# Designing a nanobody against a bacterial DUF5615 protein

The target is a DUF5615 domain-containing protein from bacteria.

Target sequence: MKFLLDMGVGQSTAAFLRDRGHDAVHLRERGLQRLPDEEIIEEAQKEGRIILTHDLDFGRLIALSRKRLPSVITLRLDNMQATNVNHYVIEVLAQFSSALEAGALVSVNERAIRVRHLPIE

Starting nanobody: QVQLQESGGGLVQPGGSLRLSCAASGTDVGIYPMGWYRQAPGKERELVASILGPRFRNYAESVEGRFTISRDNVKNTLYLQMNSLKPEDTAMYYCRDAYYESWGQGTQVTVSS

Modelled complex:
């Protein structure tokens, strides 16, 4: 699967996903760390990447735009250290990889994974 | 390197109970995402329950309220308590480590009168 990780997620999570055979890039690795959220969404859409973020604004912008893609995984974990984040990311992919490829907003905390299929009406 | 050994399946009447066990080695049931999946004949393998960390528990809608996932970190063993069993629960049940992407060989659960 293809991912774009924003500044709220550690670069080591991008490396972790690459080690597992995914095409993952971090905004800092691309020199794109200063892009506005709307341009980050366009970059992800252009490359067919799932956005992996701590920022609630990506899911909101996608929902308001009524677009089917890109999919967004929003991490709302108390512990955002990469080793903790990586476990939840793997669980999301294990349960919802097909939904993410078809277009979904996925939100994650320590109690639940919630999925909303795109587009949001 | 990861080995997952399921046990505790069998034949049970509707309304009965079973507890499945998954003895793990080469992984850590207390740290990594663990789960139970099932596959009935002619159907796709589906998630039954998953566990991660102290608070995350996820259940398929069809089993919520009847099944409970748990673990014993000292024994490195994952459990599935299955209560109020129905004929629809008949399937091969698999333990999974989602982090290492490993599966057990499965244990058969058959619910019939």
């Amino acid at each position: 699967m293809k991912f774009l990780l924003d500044m709220g997620v550690g670069q080591s999570t991008a490396a972790f996903l690459r080690d597992r055979g995914h095409d993952a890039v971090h905004l800092r690795e691309r020199g794109l760390q200063r892009l506005p959220d709307e341009e980050i969404i366009e970059e992800a859409q252009k490359e067919g990447r799932i956005i992996l973020t701590h920022d609630l604004d990506f899911g909101r912008l996608i929902a308001l735009s009524r677009k089917r893609l890109p999919s967004v995984i929003t991490l709302r974990l108390d512990n955002m250290q990469a080793t903790n984040v990586n476990h939840y990311v793997i669980e999301v992919l294990a349960q919802f990889s097909s939904a993410l490829e078809a277009g979904a907003l996925v939100s994650v905390n320590e109690r639940a994974i919630r999925v909303r299929h795109l587009p949001i009406e | 390197q990861v080995q997952l050994q399921e046990s505790g399946g069998g034949l049970v009447q509707p309304g009965g109970s079973l507890r499945l066990s998954c003895a793990a080695s080469g992984t850590d049931v207390g740290i990594y995402p663990m789960g139970w999946y099932r596959q009935a004949p002619g159907k796709e393998r589906e998630l039954v329950a998953s566990i991660l960390g102290p608070r995350f528990r996820n259940y398929a809608e069809s089993v919520e309220g009847r099944f409970t996932i748990s673990r014993d970190n000292v024994k490195n063993t994952l459990y599935l308590q299955m209560n109020s069993l129905k004929p629809e629960d008949t399937a091969m049940y698999y333990c999974r480590d989602a982090y290492y992407e490993s599966w057990g060989q499965g244990t058969q659960v058959t619910v019939s009168s």

All structures and binding changes here come from a computer prediction of each variant's interface, and none is measured.

## CDR2, CDR3 and the target's helices

What happens with phenylalanine in place of the binder's Ala98 (numbered sequentially along the chain), a CDR3 residue that only grazes target Arg20, Ile90, Glu91 and Ala94?

Predicted binding is far weaker, and the starting nanobody remains the parent sequence, the best design so far. No reliable complex emerges, perhaps because the rigid ring cannot fit against the helix.

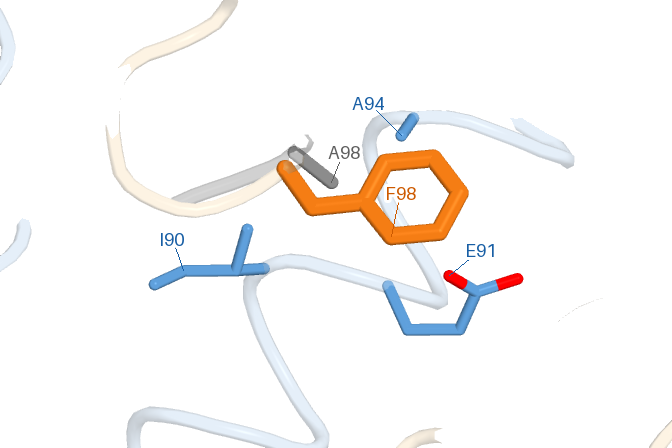
Phenylalanine (orange) in place of Ala98 (gray), with target Ile90, Glu91 and Ala94 in blue. Each close-up shows one of several predicted models, with close polar atoms joined by dashes; the discussion ignores those that don't recur across predictions.

How does phenylalanine fare in place of Leu52, which rests against target His87 and Tyr88 from CDR2?

The swap makes predicted binding much weaker. The nanobody's placement becomes uncertain, suggesting that this site has too little room for a ring.

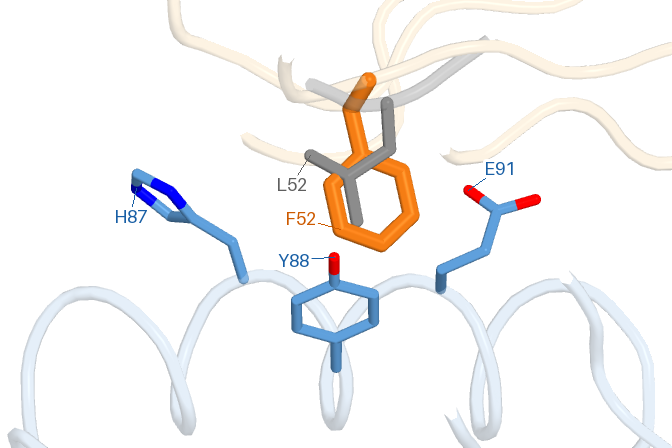
Phenylalanine in place of Leu52, beside target His87, Tyr88 and Glu91.

What about histidine in place of CDR3's Tyr99, which touches target Phe16 and His87 and makes a backbone hydrogen bond to Arg20?

Predicted binding is again far weaker, with no dependable arrangement of the two proteins. The smaller, more polar histidine ring may be a poor partner for the target's hydrophobic Phe16.

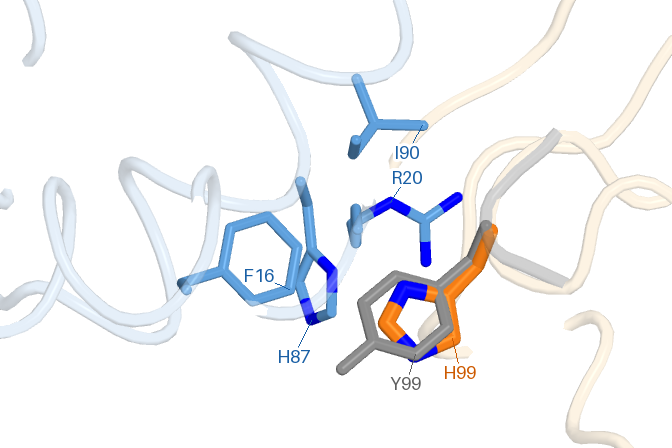
Histidine in place of Tyr99, overlaid on the parent's pose, with target Phe16, Arg20, His87 and Ile90.

## CDR2 beside the target's Arg111 loop

What does lysine do in place of Arg55, which forms a salt bridge with target Asp78 and lies against Arg111?

Although the charge is preserved, predicted binding is much weaker. The complex is too uncertain to read, but positive charge alone appears insufficient here.

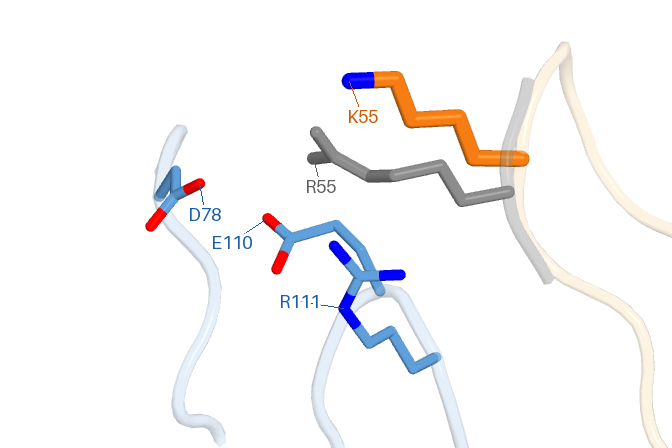
Lysine in place of Arg55, near target Asp78, Glu110 and Arg111.

And tyrosine in place of Arg55, the same partner of target Asp78 and Arg111?

Predicted binding is stronger, and this variant becomes the parent sequence. Tyr55 gives up the salt bridge and leans on target Glu110 and Arg111. Arginine and tyrosine both have a flat group that lysine lacks, which may suit this loop, and tyrosine brings no positive charge to repel Arg111.

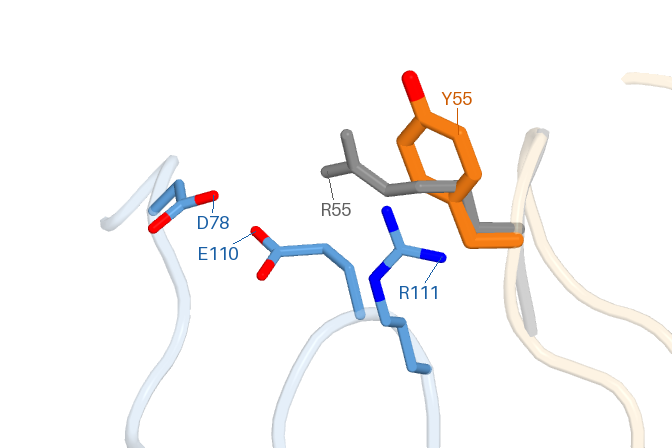
Tyrosine in place of Arg55, near target Asp78, Glu110 and Arg111.

## Along the target helix from His87 to Gln95

With Tyr55 now in the binder, what comes of phenylalanine in place of Leu52, still touching target His87 and Tyr88?

Once more, predicted binding is far weaker. No convincing complex forms, so the likely crowding at position 52 seems unrelieved by the nearby swap.

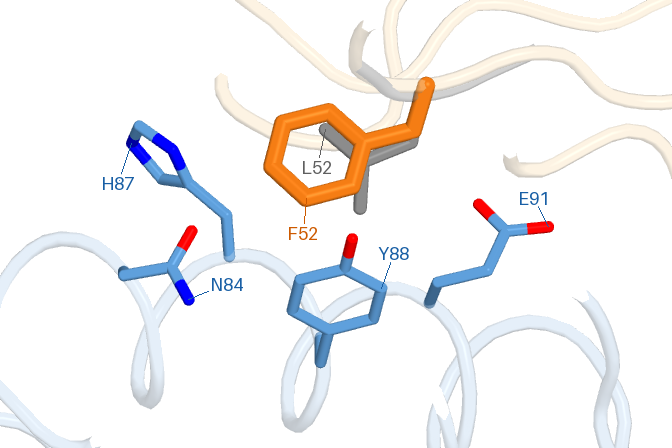
Phenylalanine in place of Leu52, with target Asn84, His87, Tyr88 and Glu91.

How does leucine do in place of Ala98, which in this parent makes a backbone hydrogen bond to target Arg20?

It gives stronger predicted binding and is carried forward. Leu98 keeps the hydrogen bond and reaches target Ala94. Elsewhere, binder Leu47 gains contact with Ala94, and binder Leu52 with target Glu91. Leucine probably fills space that alanine leaves empty, while adapting more easily than phenylalanine.

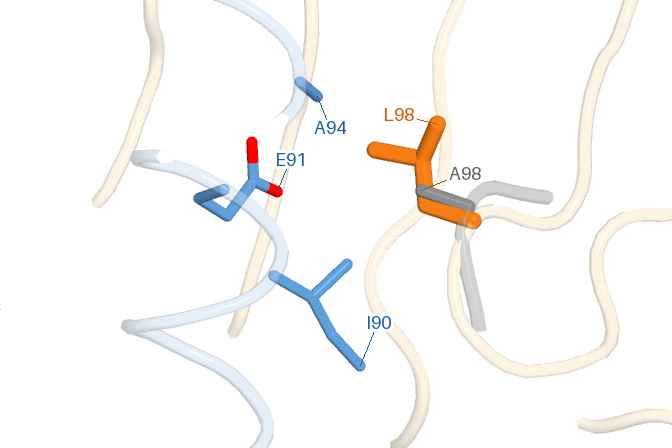
Leucine in place of Ala98, facing target Ile90, Glu91 and Ala94.

Binder Tyr32 touches target His87 from CDR1, while binder Leu98 meets target Arg20 and Ala94. What follows from serine in place of Tyr32 together with tryptophan in place of Leu98?

Predicted binding becomes far weaker, and the nanobody cannot be placed reliably. Losing the ring at 32, adding bulk at 98, or both could be responsible.

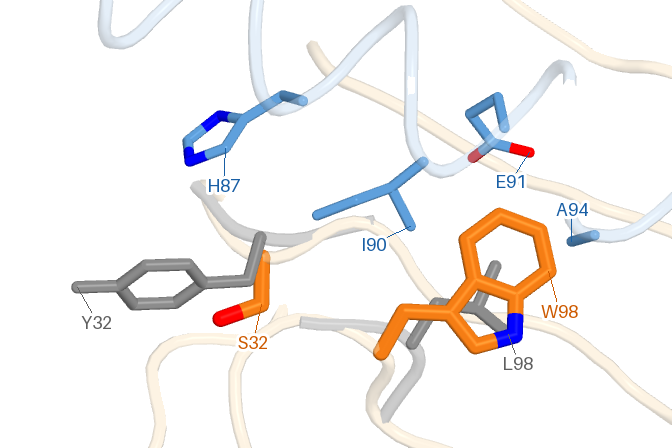
Serine in place of Tyr32 and tryptophan in place of Leu98, overlaid on the parent's pose, with target His87, Ile90, Glu91 and Ala94.

In CDR2, Leu52 contacts target His87, Tyr88 and Glu91, and binder Asn58 hydrogen-bonds to target Gln95. What about threonine in place of Leu52 plus tyrosine in place of Asn58?

Together they make predicted binding stronger, and both enter the parent sequence. Thr52 loses His87 but stays against Tyr88 and Glu91, adding a hydrogen bond to the latter. Tyr58 lies against Gln95 without the old hydrogen bond, and binder Pro33 loses contact with Glu91. The hydroxyl at 52 or the broad ring at 58 may help, but this variant cannot separate them.

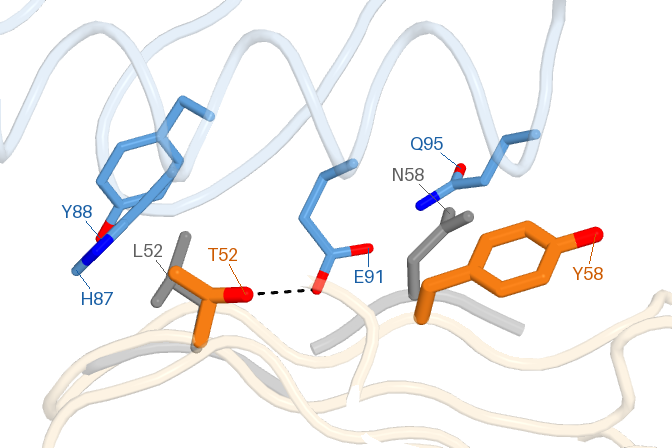
Threonine in place of Leu52 and tyrosine in place of Asn58, with target His87, Tyr88, Glu91 and Gln95.

What is the effect of valine in place of Thr52, which touches target Tyr88 and hydrogen-bonds to Glu91?

Predicted binding is about the same, so the parent keeps threonine. Val52 contacts target His87, Tyr88 and Glu91 without the hydrogen bond. The two side chains are similarly shaped, suggesting that fit matters more than the hydroxyl.

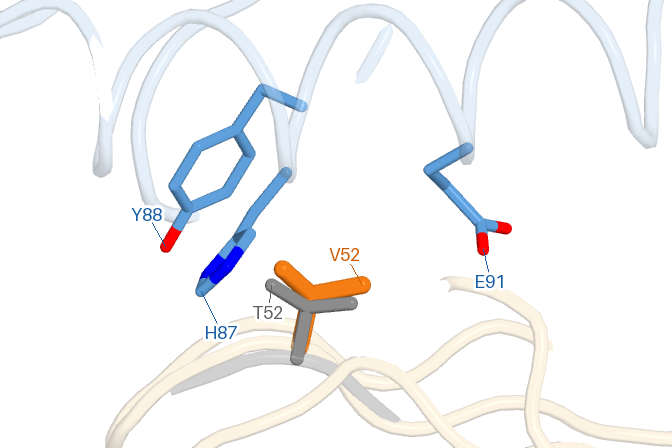
Valine in place of Thr52, beside target His87, Tyr88 and Glu91.

## The binder's aromatic contacts and their neighbors

What happens with threonine in place of Phe56? This CDR2 residue spans target Tyr88, Glu91 and the stretch from Glu110 to Ile113, and its backbone hydrogen-bonds to that of Glu110.

Much weaker predicted binding results, with no trustworthy complex. Threonine is probably too small to bridge the target's helix and the adjoining loop and strand.

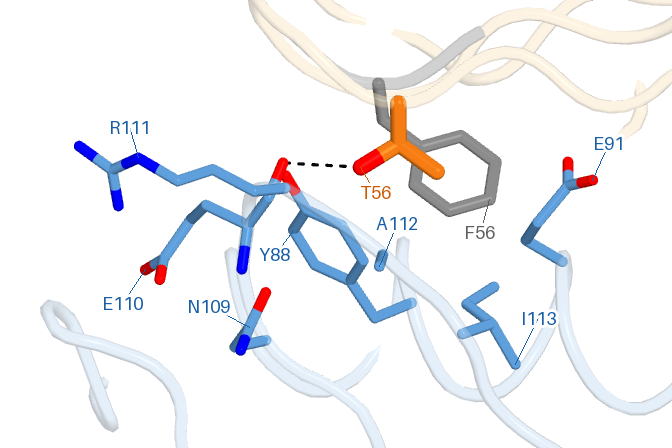
Threonine in place of Phe56, with target Tyr88, Glu91 and Asn109 through Ile113.

How does leucine fare in place of Tyr99, which now touches target Phe16, His87 and Ile90 and keeps its backbone bond to Arg20?

Predicted binding is far weaker. Leu99 retains Phe16, Ile90 and the bond to Arg20, but loses His87. A broad ring may be needed to cover this patch, though the lost contact may not explain so large a drop.

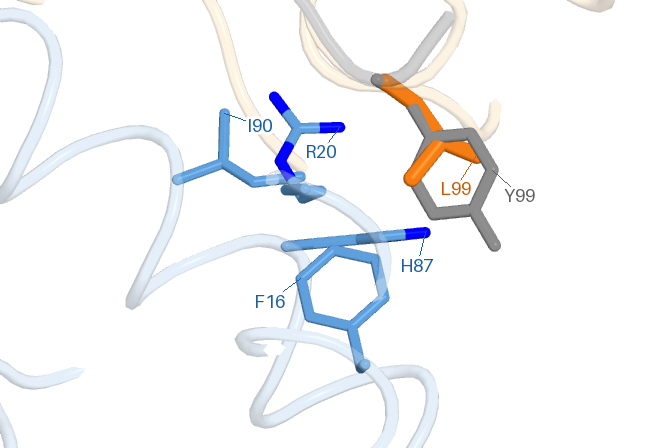
Leucine in place of Tyr99, among target Phe16, Arg20, His87 and Ile90.

What does glutamate do in place of Thr52, the neighbor of target Tyr88 and hydrogen-bond partner of Glu91?

It leaves predicted binding much weaker and the binding geometry unresolved. A longer, negatively charged side chain would plausibly be repelled by Glu91.

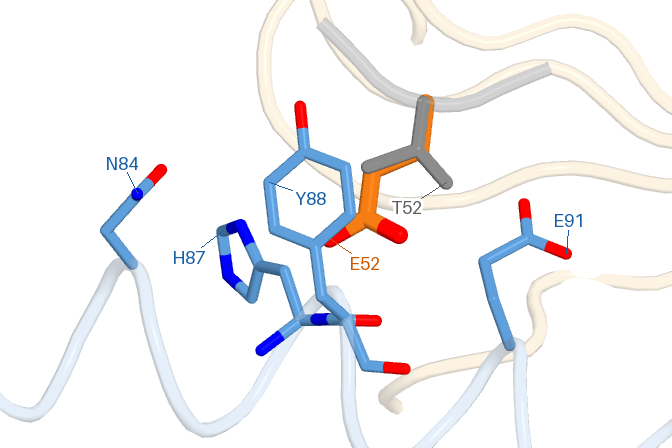
Glutamate in place of Thr52, overlaid on the parent's pose, with target Asn84, His87, Tyr88 and Glu91.

Binder Tyr55 rests on target Arg111, and binder Tyr99 meets target Phe16, Arg20, His87 and Ile90. What about glutamate in place of Tyr55 with aspartate in place of Tyr99?

Predicted binding is far weaker for the pair, and no clear complex emerges. Despite the nearby target arginines, acids seem unable to stand in for both rings, though neither swap can be blamed individually.

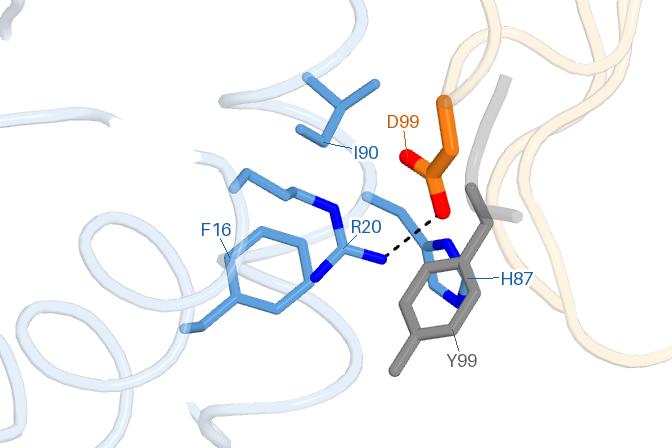
Aspartate in place of Tyr99, with target Phe16, Arg20, His87 and Ile90.

## Around the target's Ile90 and Glu91

What does tryptophan in place of Leu98 do alone, where leucine now touches target Ile90 and makes a backbone bond to Arg20?

Predicted binding is much weaker, even with binder Tyr32 intact. The nanobody finds no dependable position, as with phenylalanine here, which points to a space too tight for aromatic rings.

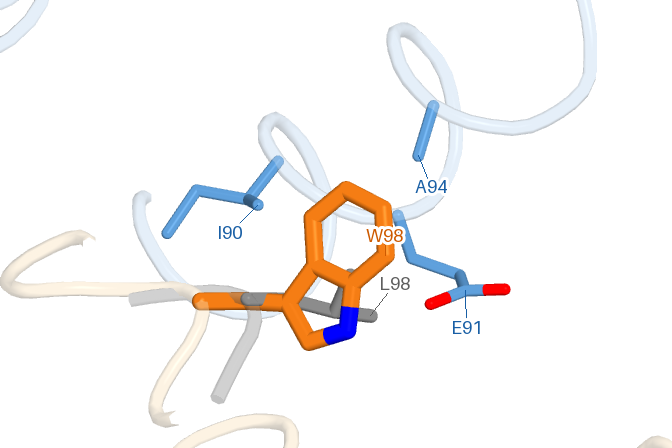
Tryptophan in place of Leu98, facing target Ile90, Glu91 and Ala94.

In CDR2, Ser50 hydrogen-bonds to target Glu91, which binder Ile51 only brushes. What comes of asparagine in place of Ser50 with valine in place of Ile51?

The result is far weaker predicted binding and an uncertain complex. Asparagine may be too long to reproduce serine's bond, or valine may alter the loop's support. Their effects cannot be told apart.

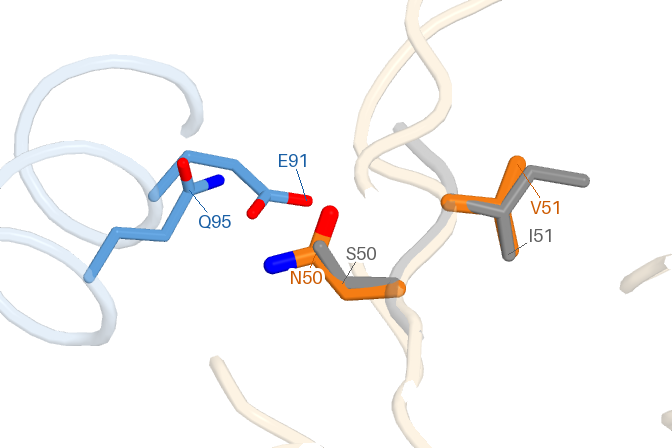
Asparagine in place of Ser50 and valine in place of Ile51, overlaid on the parent's pose, with target Glu91 and Gln95.

How does leucine do in place of CDR1's Pro33, which sits against target His87 and Ile90?

Predicted binding turns much weaker, leaving no reliable contacts to inspect. Proline's compact ring may both fit close to the helix and hold CDR1 in shape.

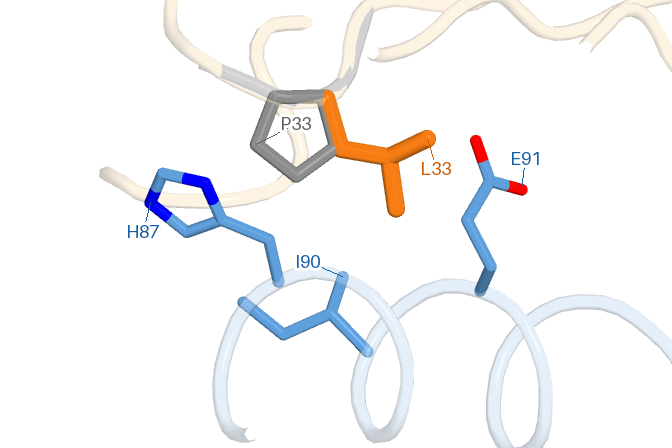
Leucine in place of Pro33, overlaid on the parent's pose, with target His87, Ile90 and Glu91.

What about phenylalanine in place of Tyr99, against target Phe16, His87 and Ile90 and backbone-bonded to Arg20?

Predicted binding is essentially unchanged, and the parent keeps tyrosine. Phe99 preserves all those contacts, suggesting that the six-membered ring does the work and the hydroxyl is dispensable.

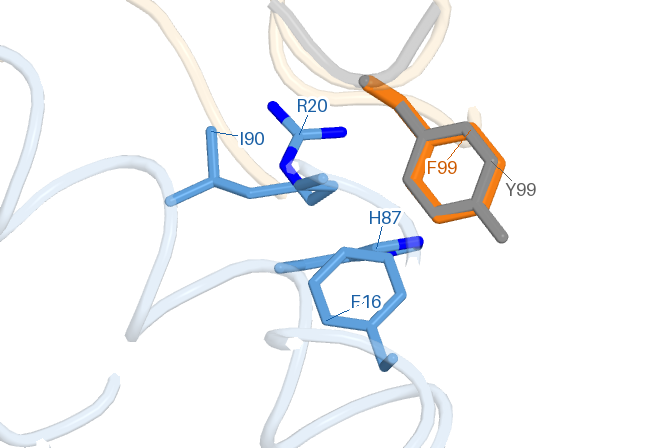
Phenylalanine in place of Tyr99, among target Phe16, Arg20, His87 and Ile90.

## The whole interface

The best design carries threonine in place of Leu52, tyrosine in place of Arg55, tyrosine in place of Asn58 and leucine in place of Ala98. Its predicted binding is far stronger than the starting nanobody's, and its interface is modelled with confidence.

Final nanobody: QVQLQESGGGLVQPGGSLRLSCAASGTDVGIYPMGWYRQAPGKERELVASITGPYFRYYAESVEGRFTISRDNVKNTLYLQMNSLKPEDTAMYYCRDLYYESWGQGTQVTVSS

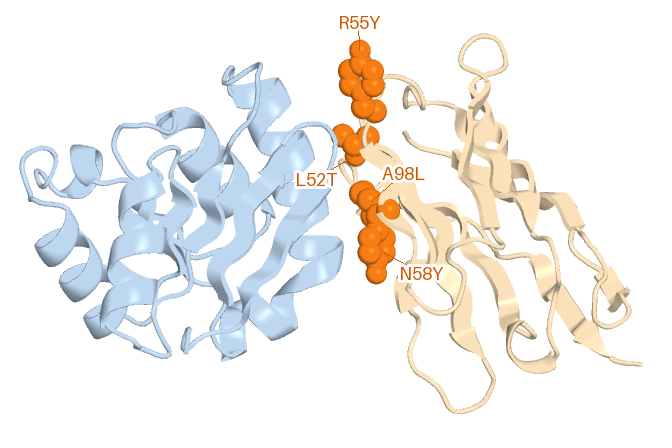
The final complex, with the target pale blue, the binder pale orange and the side chains that differ from the start as orange spheres.

The predictions favor a binder that covers the target helix from His87 to Gln95, with an aromatic ring on either side. Binder Phe56 reaches toward target Glu110 through Ile113, while tyrosine or phenylalanine at 99 covers target Phe16, His87 and Ile90. Tyrosine at 55 suits the target's Arg111 loop, and leucine is the preferred fit among those tried at 98.

At binder position 52, compact threonine and valine do about equally well alongside Tyr58. The predictions also favor retaining binder Pro33, and the best design keeps its polar links: Ser50 to target Glu91, and the CDR3 backbone bonds and Glu101 salt bridge to target Arg20.

They disfavor aromatic rings at binder positions 52 and 98, an acid at 52 beside target Glu91, lysine at 55, leucine at 33, and trading the six-membered rings at 56 and 99 for smaller side chains.